The starting design was a 67-residue helical minibinder modelled against RNA 2',3'-cyclic phosphodiesterase from Methanoplanus. It lay across the target's strands and neighbouring loops, making contact mainly through its fourth and fifth helices. Every structure and effect described here was computed, and none was tested experimentally.

Target sequence: MTRVFVAIELPQEIKEQFHAVHGRLKESDAKLTFVNPDIAHITLKFIGEVNEEKLSEIITALKKLTCESFEMATGKPELNSRKNPRIIWISCTDKGESEKLFSAVEELLSQAGIPKEKRDFKAHATLARIKKYSPGLKEIIYQNSDGCFCFSPDKFKVSAIYLKKSTLTPQGPVYEDILEVEF

Starting design: GSPRFDRLLEEYPDVFRVLGIDTAGYTSLRDMLAAHGKTVDELLDVVFQLDDEELMEFYEVLEEEEQ

A model of the two together, with the target as the first chain:
Amino acid sequence: MTRVFVAIELPQEIKEQFHAVHGRLKESDAKLTFVNPDIAHITLKFIGEVNEEKLSEIITALKKLTCESFEMATGKPELNSRKNPRIIWISCTDKGESEKLFSAVEELLSQAGIPKEKRDFKAHATLARIKKYSPGLKEIIYQNSDGCFCFSPDKFKVSAIYLKKSTLTPQGPVYEDILEVEF
Amino acid sequence: GSPRFDRLLEEYPDVFRVLGIDTAGYTSLRDMLAAHGKTVDELLDVVFQLDDEELMEFYEVLEEEEQ
């Protein structure tokens, strides 16, 4: 069984800026687990555990993707929920192209027997997970006026998607690229 | 076990393998952790390697069991 998901990669210039954002988040009393910037990404579709036959069907389906390259922009950090915050992420924005890409990927994967997600797609990249929330975290994220959470450059080109294998280890996740689909 | 708990066992065998947990015969995530000497924090250290939606599935079970 292989655990797989489909993702947009963030470029190195964006990933490197995660360190500064993490540094500011560490100023709170919250207990946070930071995403390793080297593996930061935007998930298009989580698939889960699949056998070799299903994996081959997924690969064949994703190779049929057609898409035009497009630009995205990173936003400021935010909490996933106002009531019960568990995740700190950045929203990534565009002119609707990532929603079209998500829909195309879902349609192709549906033809390989992977159920479509019923929730609306919201492109985001995770910065940290929250083990223990602290009210000071909200002040750092939402009341910061100086712009140290602004990505510069904040824009990046999307010209590929990746099918990735995820392996859980006692030392953290290991990702491997199974397939790259350029466009 | 609850439908949500049973789904965790089916979909996330790797999480429990990394924790060294034998899942046979349990109906509760918290009882299973306790029987193996594991804390919720130790579970979260592994679960935080998953995608955001997967992580939330574990929280849903933990919250359900608190009720």
């Amino acid at each position: 069984m292989t655990r797989v998901f489909v993702a947009i990669e963030l470029p190195q210039e964006i990933k490197e800026q995660f360190h500064a954002v993490h540094g500011r988040l560490k100023e709170s009393d919250a207990k946070l687990t930071f995403v390793n910037p080297d593996i930061a990404h935007i998930t298009l579709k989580f698939i889960g555990e699949v056998n070799e036959e299903k994996l081959s069907e997924i690969i064949t389906a994703l190779k049929k993707l057609t898409c035009e390259s497009f630009e995205m922009a990173t936003g400021k950090p935010e909490l996933n929920s106002r009531k019960n915050p568990r995740i700190i992420w950045i929203s990534c924005t565009d002119k609707g192209e990532s929603e079209k890409l998500f829909s195309a990927v879902e349609e192709l994967l549906s033809q390989a027997g992977i159920p479509k997600e019923k929730r609306d797609f919201k492109a985001h990249a995770t910065l940290a997970r929250i083990k223990k929330y602290s009210p000071g975290l909200k002040e750092i994220i939402y009341q910061n006026s100086d712009g140290c959470f602004c990505f510069s450059p904040d824009k990046f080109k999307v010209s590929a998607i990746y099918l990735k294998k995820s392996t859980l280890t006692p030392q953290g996740p290991v990702y491997e690229d199974i397939l790259e689909v350029e466009f | 076990g609850s439908p949500r708990f049973d789904r965790l066992l089916e979909e996330y065998p790797d999480v429990f393998r990394v924790l060294g947990i034998d899942t046979a015969g349990y109906t509760s995530l918290r009882d299973m952790l306790a029987a193996h000497g594991k804390t919720v924090d130790e579970l979260l250290d592994v679960v935080f390697q998953l995608d955001d939606e997967e992580l939330m599935e574990f929280y849903e079970v933990l919250e359900e069991e608190e009720q």

The binder's Phe48 rested against target Thr33, Arg129, Ile130 and Lys131, while its Gln49 and Leu50 met target Leu168. Its Asp52 hydrogen-bonded to target His124 and Thr126 and formed a salt bridge with Arg129. Each round changed the binder and compared it with the reference, the best design up to that point.

The first round combined Gln49Arg and Met56Ile, and binding was expected to decrease. Arginine still hydrogen-bonded to the target's backbone at Thr169 but gave up glutamine's packing against Leu168, Gly172 and Pro173. Isoleucine touched target Ile87 instead of Arg86. The lost loop packing was a plausible cost.

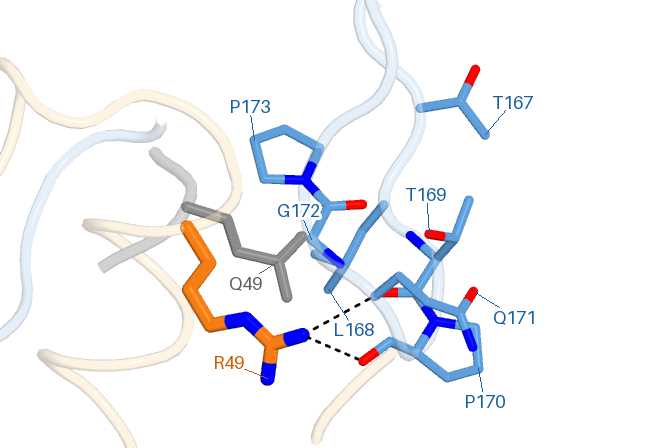
Gln49Arg beside target Leu168, Thr169 and Pro173, with the old side chain gray, the new one orange and target residues blue. Here and below, any dashes link polar atoms that lie close in one sampled model; some don't hold up in repeat predictions, and the text doesn't count them.

With Val15Trp and Leu55Tyr, the binder was predicted to hold the target far less firmly. Valine had packed against target Leu168, and leucine against Ile87 and Arg129. The aromatic rings may have been too bulky, though no reliable pose emerged to show it.

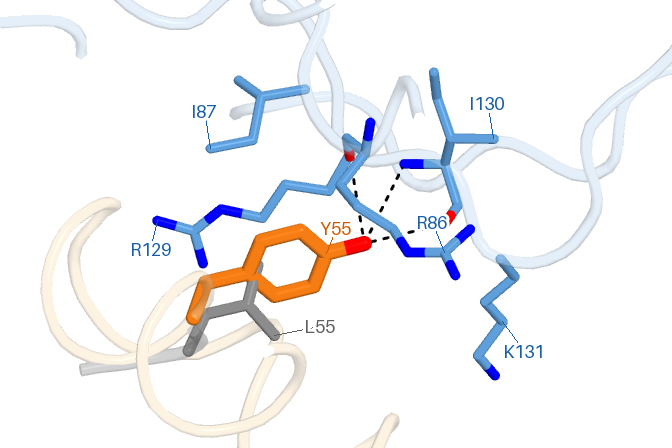
Leu55Tyr with target Arg86, Ile87 and Arg129.

Glu11Pro with Val46His was thought to leave the binder much less able to bind. Glu11 had made a backbone hydrogen bond to target Arg3, and Val46 had only grazed target Leu168. The variant could not be placed with confidence. Proline lacks an amide hydrogen and may have disturbed the first helix.

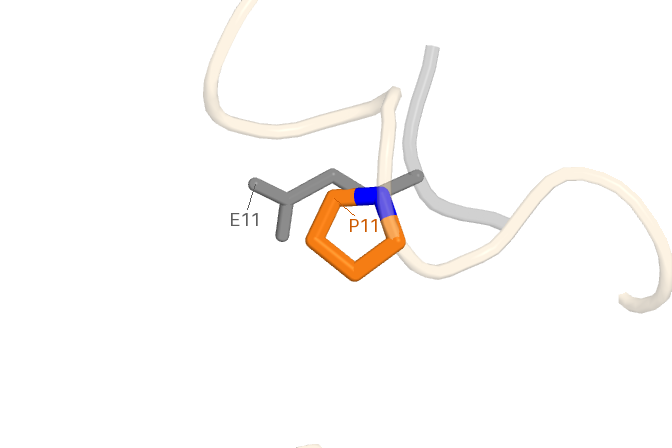
Glu11Pro, with no target residue near enough to be drawn.

When introduced together, Asp45Glu and Leu50Ala impaired predicted binding. Glutamate preserved the salt bridge to target Lys131. Alanine kept the backbone hydrogen bond to target Arg129 but no longer reached Leu168, making lost hydrophobic contact the likelier explanation.

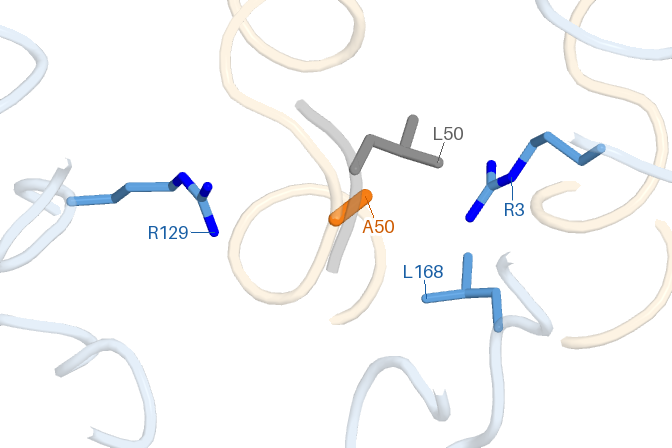
Leu50Ala with target Arg3, Arg129 and Leu168.

Once Phe48Asp, Gln49Phe and Met56Asp were made, binding was expected to fall. Asp48 hydrogen-bonded to target Thr33 but lacked the ring's contacts with Ile130 and Lys131. Phe49 covered the target's loop without bonding to Thr169. Asp56 gained salt bridges to target Arg86 and Arg119, which apparently did not make up for the losses.

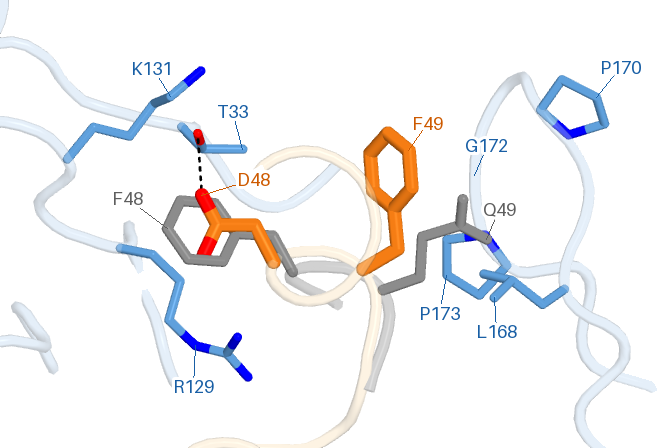
Gln49Phe and Phe48Asp with target Thr33, Arg129, Leu168 and Pro173.

With Pro13Ile and Glu53Gln, the modelled binder held the target about as firmly as the reference did. Position 13 had little contact either way. Glutamine removed both a salt bridge to target Arg119 and a like-charge approach to Glu117, effects that may have cancelled.

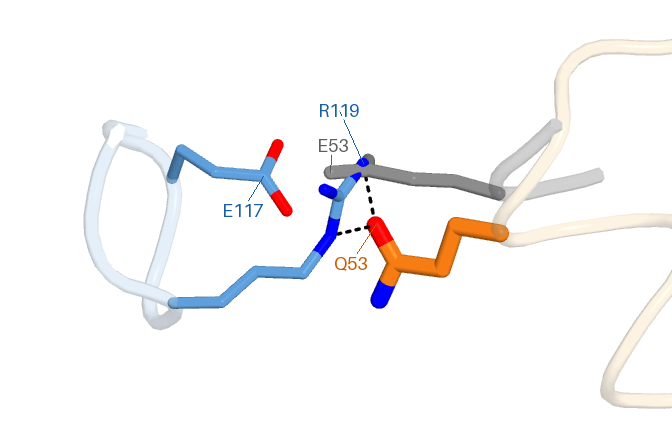
Glu53Gln with target Glu117 and Arg119.

The variant carrying Asp45Ala and Phe48Tyr was predicted to be far less able to bind. Alanine could not sustain the salt bridge to target Lys131, and tyrosine added a hydroxyl to the ring beside Thr33 and Arg129. With no dependable pose, the cause remained uncertain.

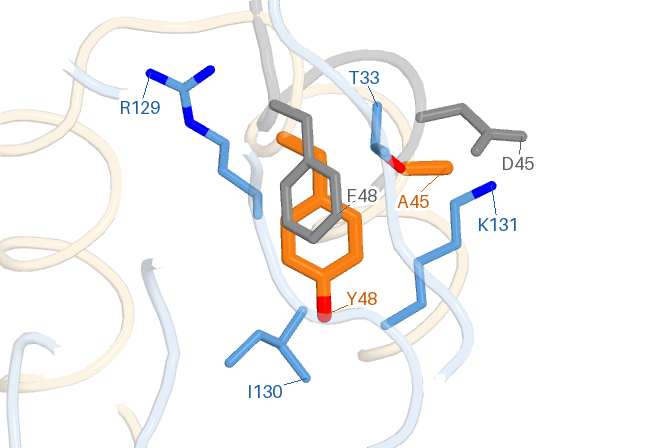
Phe48Tyr and Asp45Ala with target Thr33, Arg129 and Lys131.

Introducing Asp14Glu and Leu55Met improved predicted binding, and both were carried into a new reference. Glu14 still lay near the like charge of target Glu49, and Met55 packed on target Ile87 and Arg129 as leucine had. Flexible methionine may have fitted better, but the contacts did not explain the gain.

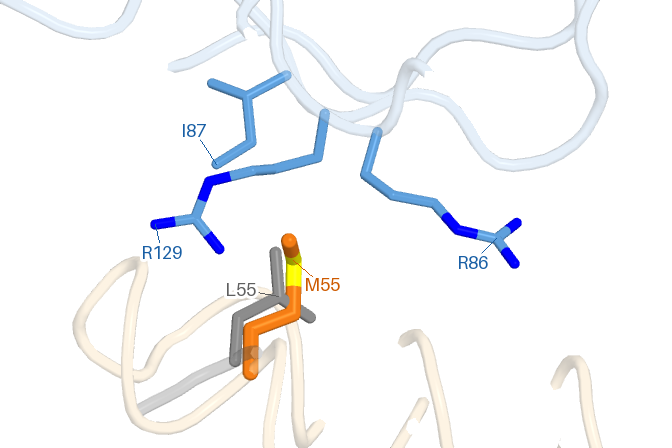
Leu55Met with target Arg86, Ile87 and Arg129.

For Phe48Tyr, Gln49Met and Tyr59Asp together, binding was expected to drop sharply. The changes altered the ring beside target Arg129, the amide bonded to Thr169, and a tyrosine that packed on Arg86 and bonded to the Ile130 backbone. Both variants containing Tyr48 had now lacked a credible pose, suggesting that its hydroxyl fitted poorly, although it was never tried alone.

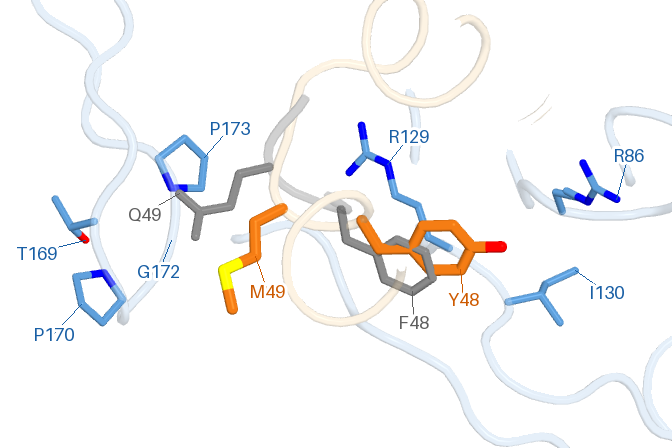
Gln49Met and Phe48Tyr with target Arg129, Ile130, Thr169 and Pro173.

With Gln49Thr, Asp51Ile and Asp52Thr, the computed hold on the target was much weaker. Ile51 still packed on target Phe46, but Thr49 lost the bond to Thr169. Thr52 merely touched target Thr126, without aspartate's hydrogen bonds to His124 and Thr126 or its salt bridge to Arg129. The binder shifted, perhaps for want of these polar anchors.

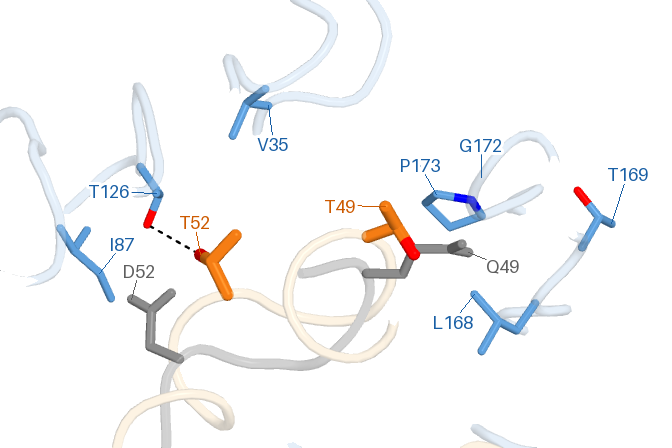
Gln49Thr and Asp52Thr with target Ile87, Thr126, Leu168 and Thr169.

Leu9Val, Pro13His and Glu63Asp were thought to leave the binder better able to bind, and this variant became the reference. Positions 9 and 13 made no lasting target contact before or after. Asp63 kept the salt bridge to target Arg86 but lost a hydrogen bond to Asn84. Nothing at the interface accounted for the improvement.

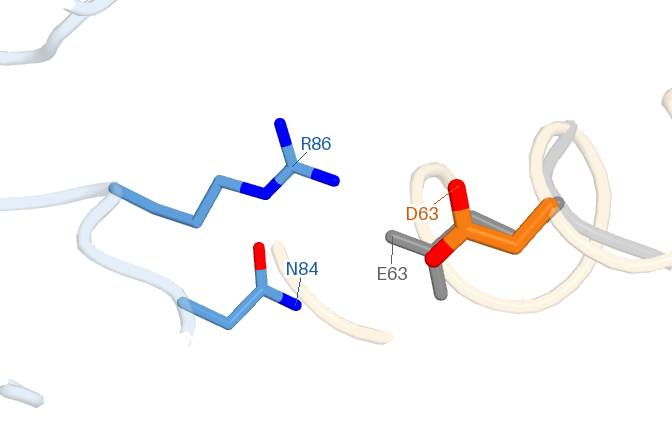
Glu63Asp with target Asn84 and Arg86.

When introduced, Gln49Ala, Leu50Trp and Asp51Leu severely impaired predicted binding. Alanine retained only Pro173 of glutamine's partners on the target. Tryptophan spread over target Arg3, Ser166 and Leu168, its backbone bond switching from Arg129 to Tyr175, while Leu51 met Phe5 as well as Phe46. The binder moved, possibly to accommodate the large indole.

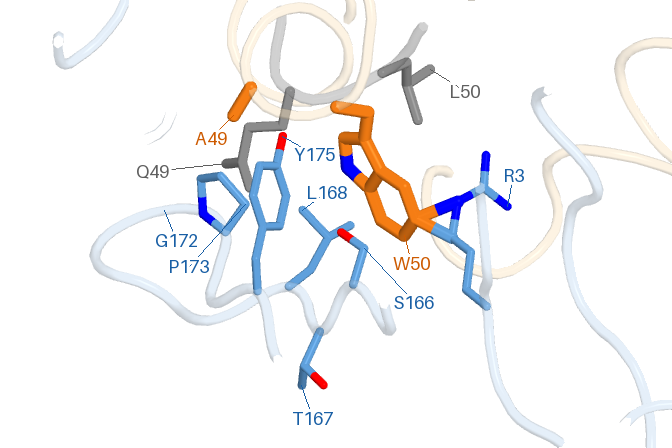
Leu50Trp and Gln49Ala with target Arg3, Leu168, Pro173 and Tyr175.

Once Leu50Phe, Asp51Ala and Tyr59Val were combined, binding was expected to decline steeply. Phe50 added contact with target Arg3, and Ala51 still touched Phe46. Val59 stayed against target Arg86 but could not hydrogen-bond to Ile130, and the binder's Gln49 lost its bond to Thr169. Every replacement of Asp51 had accompanied a large loss, hinting that its carboxylate mattered, perhaps by capping the fifth helix.

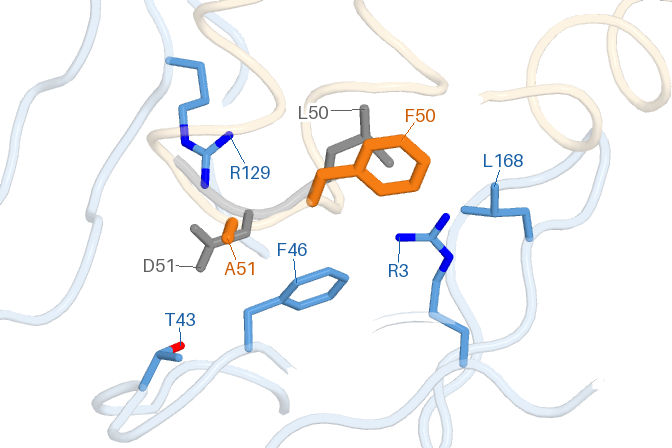
Leu50Phe and Asp51Ala with target Arg3, Phe46, Arg129 and Leu168.

With Glu53Ser and Glu54Val, the binder was predicted to hold the target more firmly, and both changes entered the reference. Serine gave up the salt bridge to target Arg119 and the repulsion from Glu117. Valine lost the salt bridge to target Arg3 but stayed on Phe46, a ring suited to a nonpolar neighbour. The binder's Asp41 and Leu44 newly engaged target Arg129 as its Phe48 lost a backbone bond there, so the gain may have come partly from resettling.

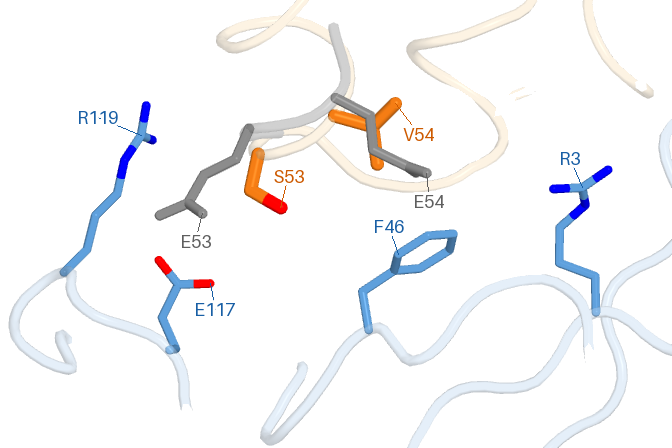
Glu54Val and Glu53Ser with target Arg3, Phe46, Glu117 and Arg119.

The His13Phe and Ser53Met variant was thought to be about as able to bind as the reference, which was retained. Position 13 remained out of steady contact. Methionine packed on target Trp89 and Arg119, which serine had at most brushed, while the binder's Asp41 lost its backbone bond to Arg129. The extra packing brought no evident net benefit.

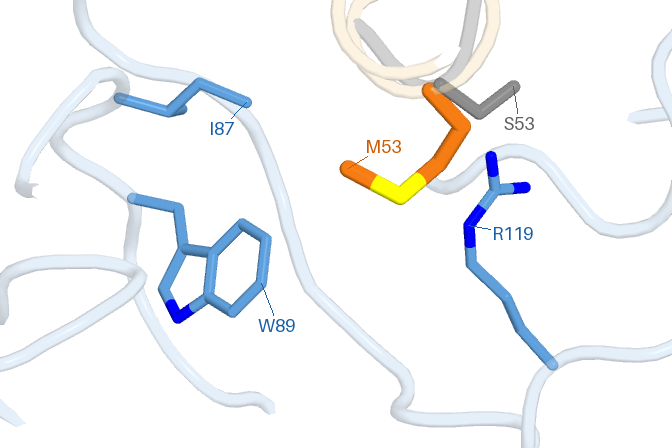
Ser53Met with target Ile87, Trp89 and Arg119.

Introducing Glu14Leu and Asp52Leu greatly impaired predicted binding. Leu14 removed the repulsion from target Glu49 and added packing on Arg3. Leu52 packed against target Ile87, Trp89 and His124 but could not hydrogen-bond to His124 or Thr126. As with threonine at this position, losing those bonds was the likely cost.

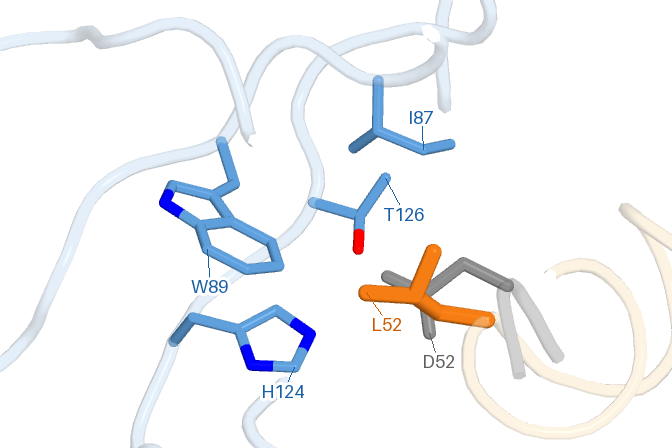
Asp52Leu with target Ile87, Trp89, His124 and Thr126.

The best design carried Leu9Val, Pro13His, Asp14Glu, Glu53Ser, Glu54Val, Leu55Met and Glu63Asp. It was predicted to bind far better than the start, with a confidently modelled interface.

Final design: GSPRFDRLVEEYHEVFRVLGIDTAGYTSLRDMLAAHGKTVDELLDVVFQLDDSVMMEFYEVLDEEEQ

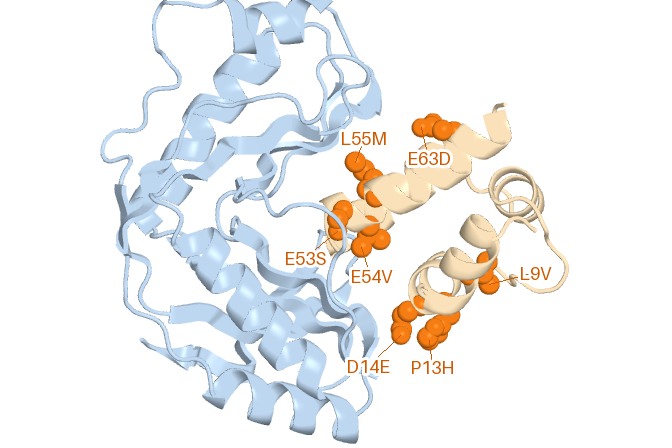
The final complex, with the target pale blue, the binder pale orange and side chains that differ from the start as orange spheres.

Because changes always came in groups, the preferences at single positions remained inferences. The predictions favored a binder core of Phe48 against target Val35, Thr126, Ala128 and Arg129, Gln49 along the Leu168 to Pro173 loop, and a medium-sized aliphatic Leu50 against Leu168. Beside these, they favored aspartates at 51 and 52, hydrogen-bonded to target Thr43 and to His124 and Thr126 respectively.

Around that core, the favored binder placed valine at 54 on target Phe46, methionine at 55 on Ile87 and Arg129, and tyrosine at 59 on Arg86. Its acids at 41, 45, 60 and 63 met the target's basic Arg129, Lys131, Arg119 and Arg86, while positions 13 and 53 tolerated variety. The predictions argued against tyrosine at 48, alanine or aromatic rings at 50, large rings at 15 and 55, and giving up the polar side chains at 49, 51 and 52 for extra packing.